A tryptophan spreads its broad ring among acidic, polar and other aromatic side chains on a largely helical surface of the target, a TetR-like C-terminal domain-containing protein from Catenibacterium sp. The binder is a nanobody, numbered sequentially along its chain rather than by an antibody scheme. Every structure here, and every gain, loss or absence of change in binding, is computed rather than measured.

Target sequence: MNEFDEDMSIDFKSSLTQTLNSLKKYETFVEQACLIDGQNSLKEHMLYHCIAFDLKWHEHCIGEPLSKELKFATLYHTNASHSMVLQWILDGMKEPIDELVDNINHMRYLGLKDLLKDHSPYR

Starting nanobody: EVQLVESGGGLVQAGGSLRLSCAASGSTVSNNPMGWYRQAPGKQRVVVASIFSSGKTRYSNSVKGRFTISRDNAKNTVYLQMNSLKPEDTAVYYCWLFRGFFRDYWGQGTQVTVSS

Predicted complex (target, then binder):
């Protein structure tokens, strides 16, 4: 049983799934709040929290402070994932959550495998 | 409300050992990724040891072979066993618990001082 390789991916996927389910539970409020632009908007707040999380998450996975290159790659993928979630919200949350989560995880796998190597939480 | 309380810090001679404890309330330690971070004077807080929901662990190179992270589900507590301590291990040690993208928690920190 290859639990160690899958466990880190399970942590990311289940966390994102739980987050998206929470957004869907409050669908009407979340959709209306994400139409608001500007400082202190919900979507800006979400982005900053996702950045903080992803930086800690990658450091947690590799067990070392992130290099400049890995910080940049982390921020790059955080912004991309955030934009895809925002699009999903504004489109009425129609795409199944499991498919969105799997697509985000796969894009991070492809984009980060050479930087994270054996420490990658994406499979 | 999730709360994390660290204990077990103190002053120790180089080569000595300490065990840090992080008692959690409001969430279980067995279902959440957790870790120990440290912040030396004038430095940024950096990861020391990680434990994942599965029990898989990771260690920074500076502590690998000397420190061990573990958890006791019955006591809802995560530990950091620190052996062969060095002056460069001197720092405030923080427990971290991940509960979701918007929900992570830190303890108050416990001071570890290693004298030569």
């Amino acid at each position: 049983m290859n639990e160690f390789d899958e466990d880190m991916s399970i942590d990311f996927k289940s966390s994102l799934t739980q987050t998206l389910n929470s957004l869907k539970k409050y669908e009407t409020f979340v959709e209306q709040a994400c139409l608001i632009d500007g400082q202190n908007s919900l979507k800006e707040h979400m982005l900053y929290h996702c950045i903080a999380f992803d930086l800690k998450w990658h450091e947690h996975c590799i067990g070392e402070p992130l290099s400049k290159e890995l910080k940049f790659a982390t921020l790059y993928h955080t912004n991309a994932s955030h934009s895809m979630v925002l699009q999903w919200i504004l489109d009425g949350m129609k795409e199944p959550i499991d498919e969105l989560v799997d697509n985000i995880n796969h894009m991070r796998y492809l984009g980060l495998k050479d930087l994270l190597k054996d420490h990658s939480p994406y499979r | 409300e999730v709360q994390l309380v660290e204990s077990g810090g103190g002053l120790v001679q180089a080569g000595g050992s300490l065990r840090l404890s992080c008692a959690a309330s409001g969430s279980t330690v067995s279902n959440n990724p957790m870790g120990w971070y440290r912040q030396a004077p004038g430095k940024q807080r950096v990861v020391v040891a990680s434990i994942f929901s599965s029990g898989k662990t990771r260690y920074s190179n500076s502590v690998k072979g000397r420190f061990t992270i573990s958890r006791d589900n019955a006591k809802n507590t995560v530990y950091l066993q620190m052996n062969s301590l060095k002056p460069e291990d001197t720092a405030v040690y923080y427990c971290w618990l991940f509960r979701g993208f918007f929900r992570d928690y830190w303890g108050q920190g416990t001071q570890v001082t290693v004298s030569s």

The first design makes two CDR2 mutations, S to N at position 50 and R to Q at position 58. The starting nanobody cannot be placed reliably on the target, so neither original residue has known partners. With these mutations, predicted binding worsens. The variant cannot be placed either, which leaves no contacts to explain the result, and the starting sequence is retained.

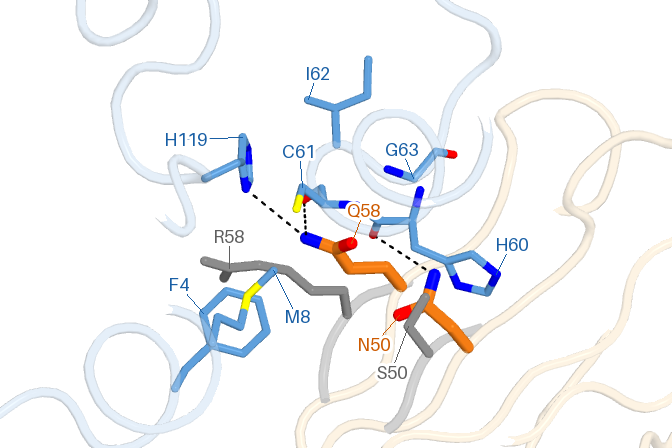
S to N at 50 and R to Q at 58 near target M8, H60 and H119, with old side chains gray, new ones orange and target residues blue. Only one of the repeated predictions is pictured each time, with dashes for its possible hydrogen bonds; the text counts only contacts that most of the models share.

The next design changes G to S at position 100 in CDR3, again with no established contacts to start from. The modelled hold on the target becomes tighter. A credible complex now appears, with S100 resting against target Q18. Serine is less flexible than glycine and may steady the loop. This becomes the best design so far.

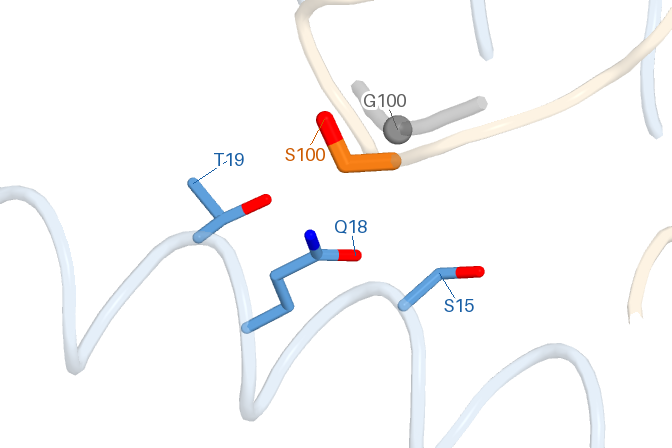
G to S at 100, with target S15, Q18 and T19.

In CDR2, S53 hydrogen bonds to target D11 through both its backbone and its hydroxyl. The predicted effect of S to N at position 53 is strongly negative, and the complex is no longer well defined. Asparagine can also donate hydrogen bonds, but its longer amide probably cannot reproduce the close fit of serine against the carboxylate. S53 stays.

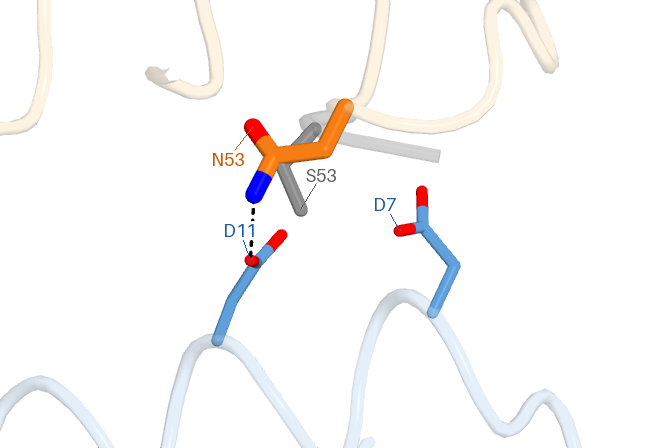
S to N at 53, with target D7 and D11.

Binder G35 in CDR1 and I51 in CDR2 each only graze target H60. Swapping in G to Y at position 35 and I to L at position 51 is expected to leave a much weaker binder. No reliable docking remains. A large ring may not fit where glycine sat, though the leucine could also contribute, and both mutations are dropped.

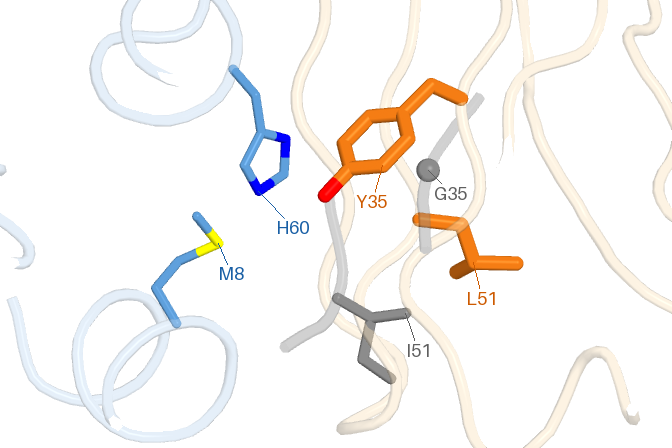
G to Y at 35 and I to L at 51, with target M8 and H60.

Binder S50 lies against target H60 and hydrogen bonds to both its backbone and its ring. With S to I at position 50, predicted binding worsens sharply, and the nanobody loses its defined placement. Isoleucine adds branched bulk and has no hydroxyl to make those bonds, so either difference could be responsible. The serine is kept.

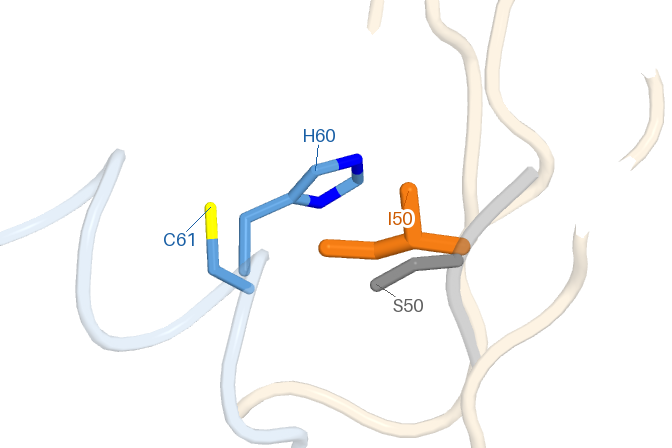
S to I at 50, laid onto the earlier design's pose, with target H60 and C61.

Another design replaces the same partner of H60 with a flexible, unbranched side chain, S to M at position 50. The computed hold is far looser, again without a trustworthy complex. Flexibility apparently does not make up for greater size and lost hydrogen bonds, and methionine is set aside.

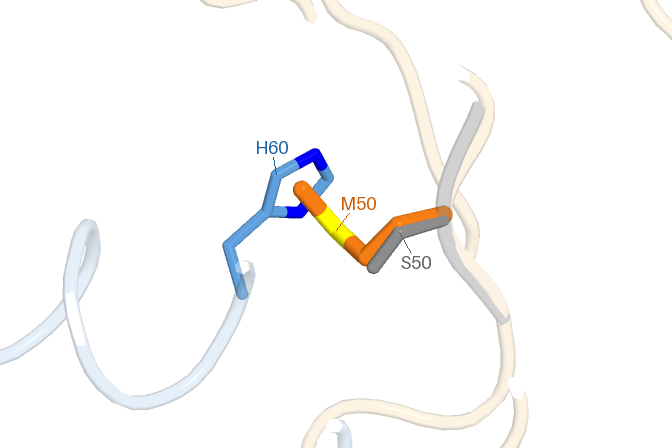
S to M at 50, laid onto the earlier design's pose, with target H60.

Two CDR3 mutations follow, R to Q at position 99 and F to Y at position 101. R99 brushes target S15 and Q18, while F101 nestles among target F12, L16, T19, C50 and F53 and bonds to T19 through its backbone. The predicted effect on binding is positive.

Y101 keeps most of that packing, gains a hydrogen bond to target D54, and now bonds to S15 through its backbone. Q99 only skims Q18, and binder S60 gains a main-chain bond with target G63. Tyrosine plausibly suits a hydrophobic pocket with an acid at its edge, although its share of the gain cannot be separated from that of glutamine. Both mutations carry forward.

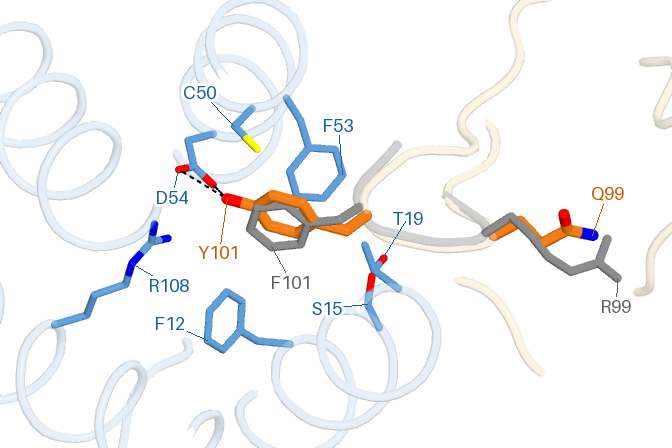
R to Q at 99 and F to Y at 101, with target F12, S15, T19, C50, F53 and D54.

Alongside Y101 in its pocket, binder F98 presses against target S15, F53 and W57. Swapping in F to Y at position 98 and Y to P at position 101 gives a far weaker binder in the model, with no dependable placement. Proline removes the ring and constrains the backbone, while a hydroxyl at 98 may be unwelcome among aromatic neighbors. Neither is tested alone, and neither is kept.

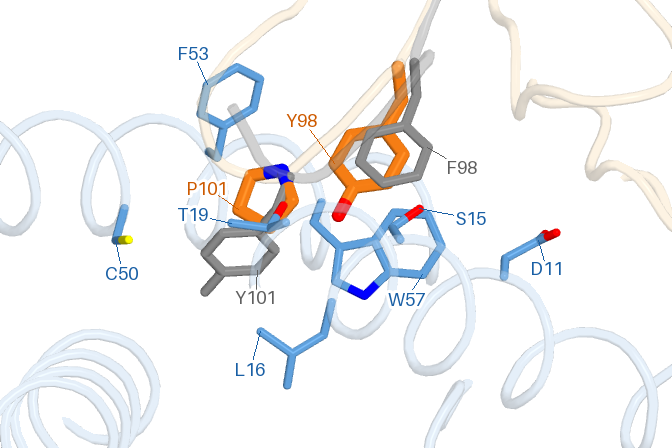
F to Y at 98 and Y to P at 101, with target S15, T19, C50, F53 and W57.

Back in CDR2, F52 contacts target M8, W57, H60 and C61, and S54 touches and hydrogen bonds to target D7. With F to L at position 52 and S to E at position 54, predicted binding falls steeply. The complex becomes uncertain. Leucine may cover the patch less well than a flat ring, and glutamate would bring a negative charge beside D7. The pair is discarded.

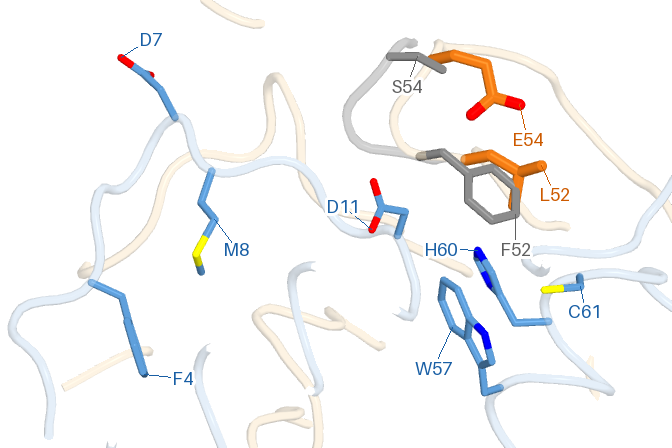
F to L at 52 and S to E at 54, with target D7, M8, W57, H60 and C61.

The serine that bonds to target H60 is next exchanged for a long, charged residue, S to R at position 50. The modelled hold is much looser, and no convincing complex forms. Arginine is rich in hydrogen bond donors, so polarity alone seems insufficient here. Taken with the other replacements, this suggests that the position needs a small side chain, and S50 remains.

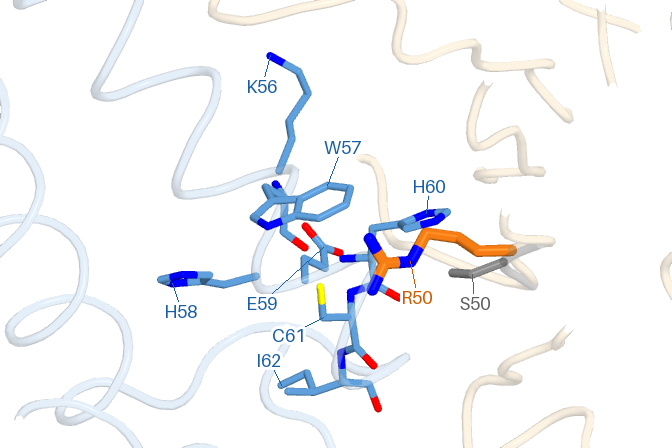
S to R at 50, laid onto the earlier design's pose, with target W57, E59, H60 and C61.

The following design combines G to M at position 35, which lightly touches target H60, with F to M at position 52, whose ring meets target M8, W57, H60 and C61. The computed effect is strongly negative, leaving the binder without a settled position. As before, crowding at 35 or loss of the ring at 52 could account for it. The best design so far is unchanged.

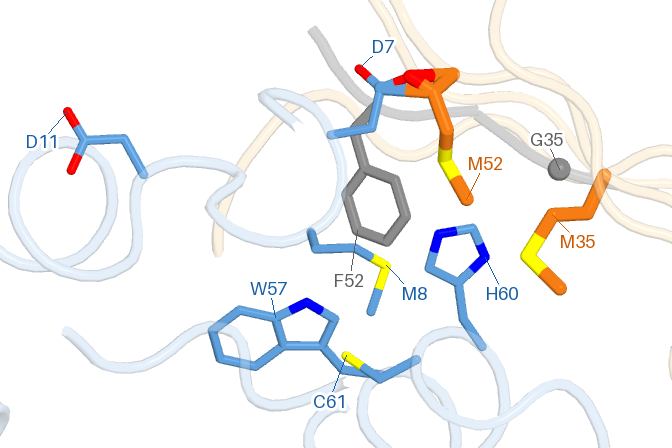
G to M at 35 and F to M at 52, with target M8, W57, H60 and C61.

Binder R58 hydrogen bonds to target H119 and to the backbones of C61 and D118, while D104 in CDR3 forms a salt bridge with target K56. Swapping in R to K at position 58 and D to E at position 104 yields a stronger predicted binder.

K58 gives up the C61 bond, keeps the others and packs against target M8, and E104 preserves the salt bridge. The backbone of binder Q99 gains a bond to Q18, while binder K56 leaves target F4 and binder F102 leaves target C50. Both mutations conserve charge and may simply refine the fit, but these mixed changes single out no cause. Both carry forward.

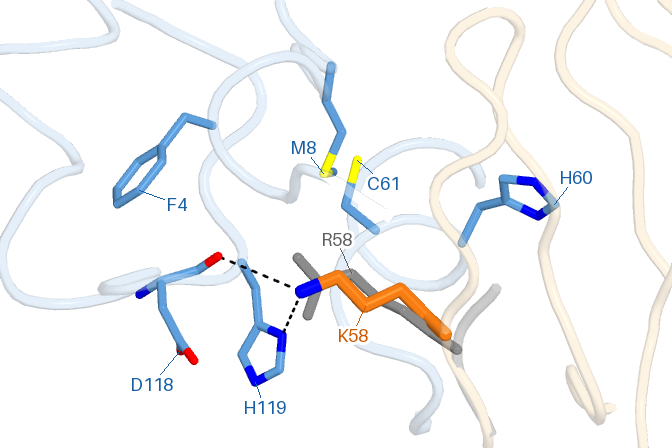
R to K at 58, with target M8, C61, D118 and H119.

In CDR1, P33 rests on target D11 and W57. With P to L at position 33, predicted binding holds about level. Leucine touches W57 and H60, and binder Y37 and V47 also gain contact with H60. However, the backbone bonds from binder M34 to H60 and from V47 to target E59 disappear. The gains and losses seem to cancel, and proline is retained.

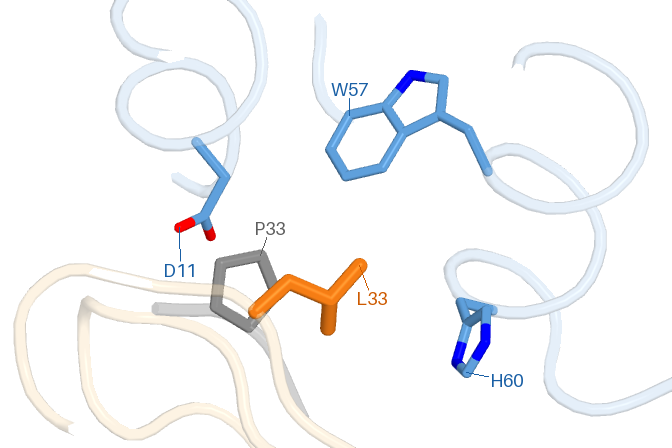
P to L at 33, with target D11, W57 and H60.

In the best design so far, S54 makes only glancing contact with target E6 and D7. After S to R at position 54, the modelled hold is tighter. R54 lies against D7 and bonds to it through the backbone, as neighboring G55 now does too. Binder K56 regains target F4, while P33 loses W57. A positive charge probably suits this acidic stretch, even though no salt bridge is modelled. R54 is adopted.

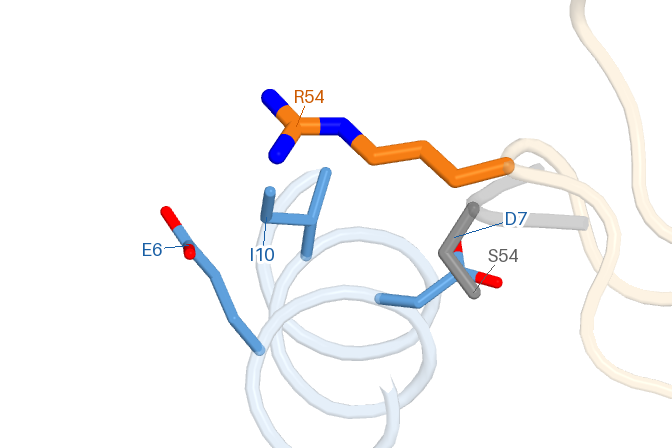
S to R at 54, with target E6, D7 and I10.

The next design makes F to M at position 98 and Y to L at position 101. F98 packs against target S15, F53 and W57, and Y101 fills its pocket and bonds to target D54. The predicted effect is negative. M98 still reaches F53 and W57 and trades S15 for D11, but L101 touches only T19 and makes none of the tyrosine's hydrogen bonds. The emptied pocket is the likelier cause, though the mutations are not separated. Both aromatic residues stay.

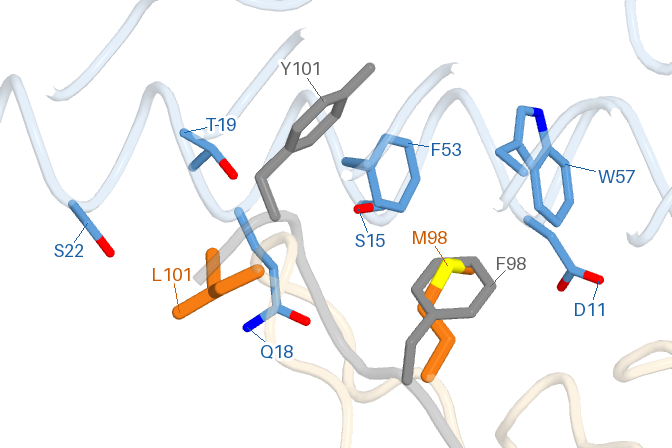
F to M at 98 and Y to L at 101, the old binder laid onto the new pose, with target S15, T19, F53 and W57.

Binder R54 sits against target D7, and S100 against target S15. Swapping in R to Y at position 54 and S to R at position 100 is expected to give a much weaker binder, and the model no longer settles on a complex. Tyrosine removes a positive charge near the acids, and arginine may be too large for the spot that serine occupies. Neither mutation is carried forward.

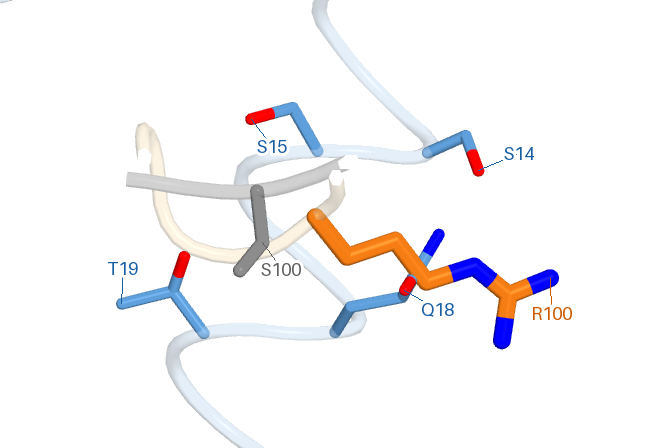
S to R at 100, laid onto the earlier design's pose, with target S15, Q18 and T19.

Binder P33 now touches only target D11. With P to Q at position 33, predicted binding worsens. Glutamine reaches both D11 and W57, but the backbone bonds from binder M34, V47 and Q99 to target H60, E59 and Q18, respectively, are lost. Leucine also cost the M34 and V47 bonds, so proline may help to position the backbone, with only leucine gaining enough packing to compensate. P33 is kept.

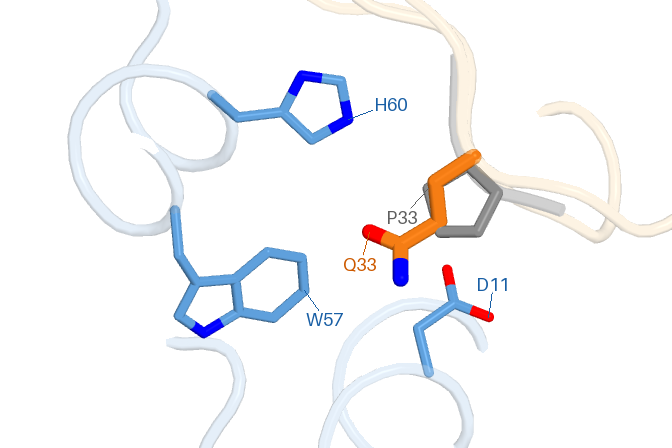
P to Q at 33, with target D11, W57 and H60.

The best design overall carries R54, K58, Q99, S100, Y101 and E104. It is predicted to bind far better than the starting nanobody, through a well-defined interface.

Final nanobody: EVQLVESGGGLVQAGGSLRLSCAASGSTVSNNPMGWYRQAPGKQRVVVASIFSRGKTKYSNSVKGRFTISRDNAKNTVYLQMNSLKPEDTAVYYCWLFQSYFREYWGQGTQVTVSS

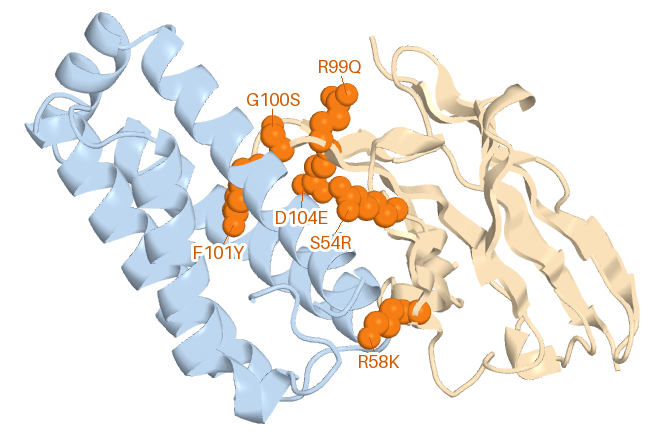
The whole final complex, with the target pale blue, the binder pale orange and the side chains that differ from the start as orange spheres.

For this target, the predictions favor aromatic anchors supported by small polar residues. Binder Y101 fills the pocket lined by target F12, L16, T19, C50 and F53 and bonds to D54, while binder F52 and F98 both meet target W57. Serine is favored at 50 against target H60, at 53 against target D7 and D11, and at 100 beside target S15. Around these, the models favor arginine at 54 near target D7, lysine at 58 against target M8 and H119, an acid at 104 paired with target K56, and proline at 33, where leucine is also tolerated.

The clearest predicted penalties come from enlarging the serines at 50 and 53. On the less certain evidence of paired mutations, the predictions also argue against bulk at 35 or 100, an acid at 54, and removing the rings at 52, 98 or 101.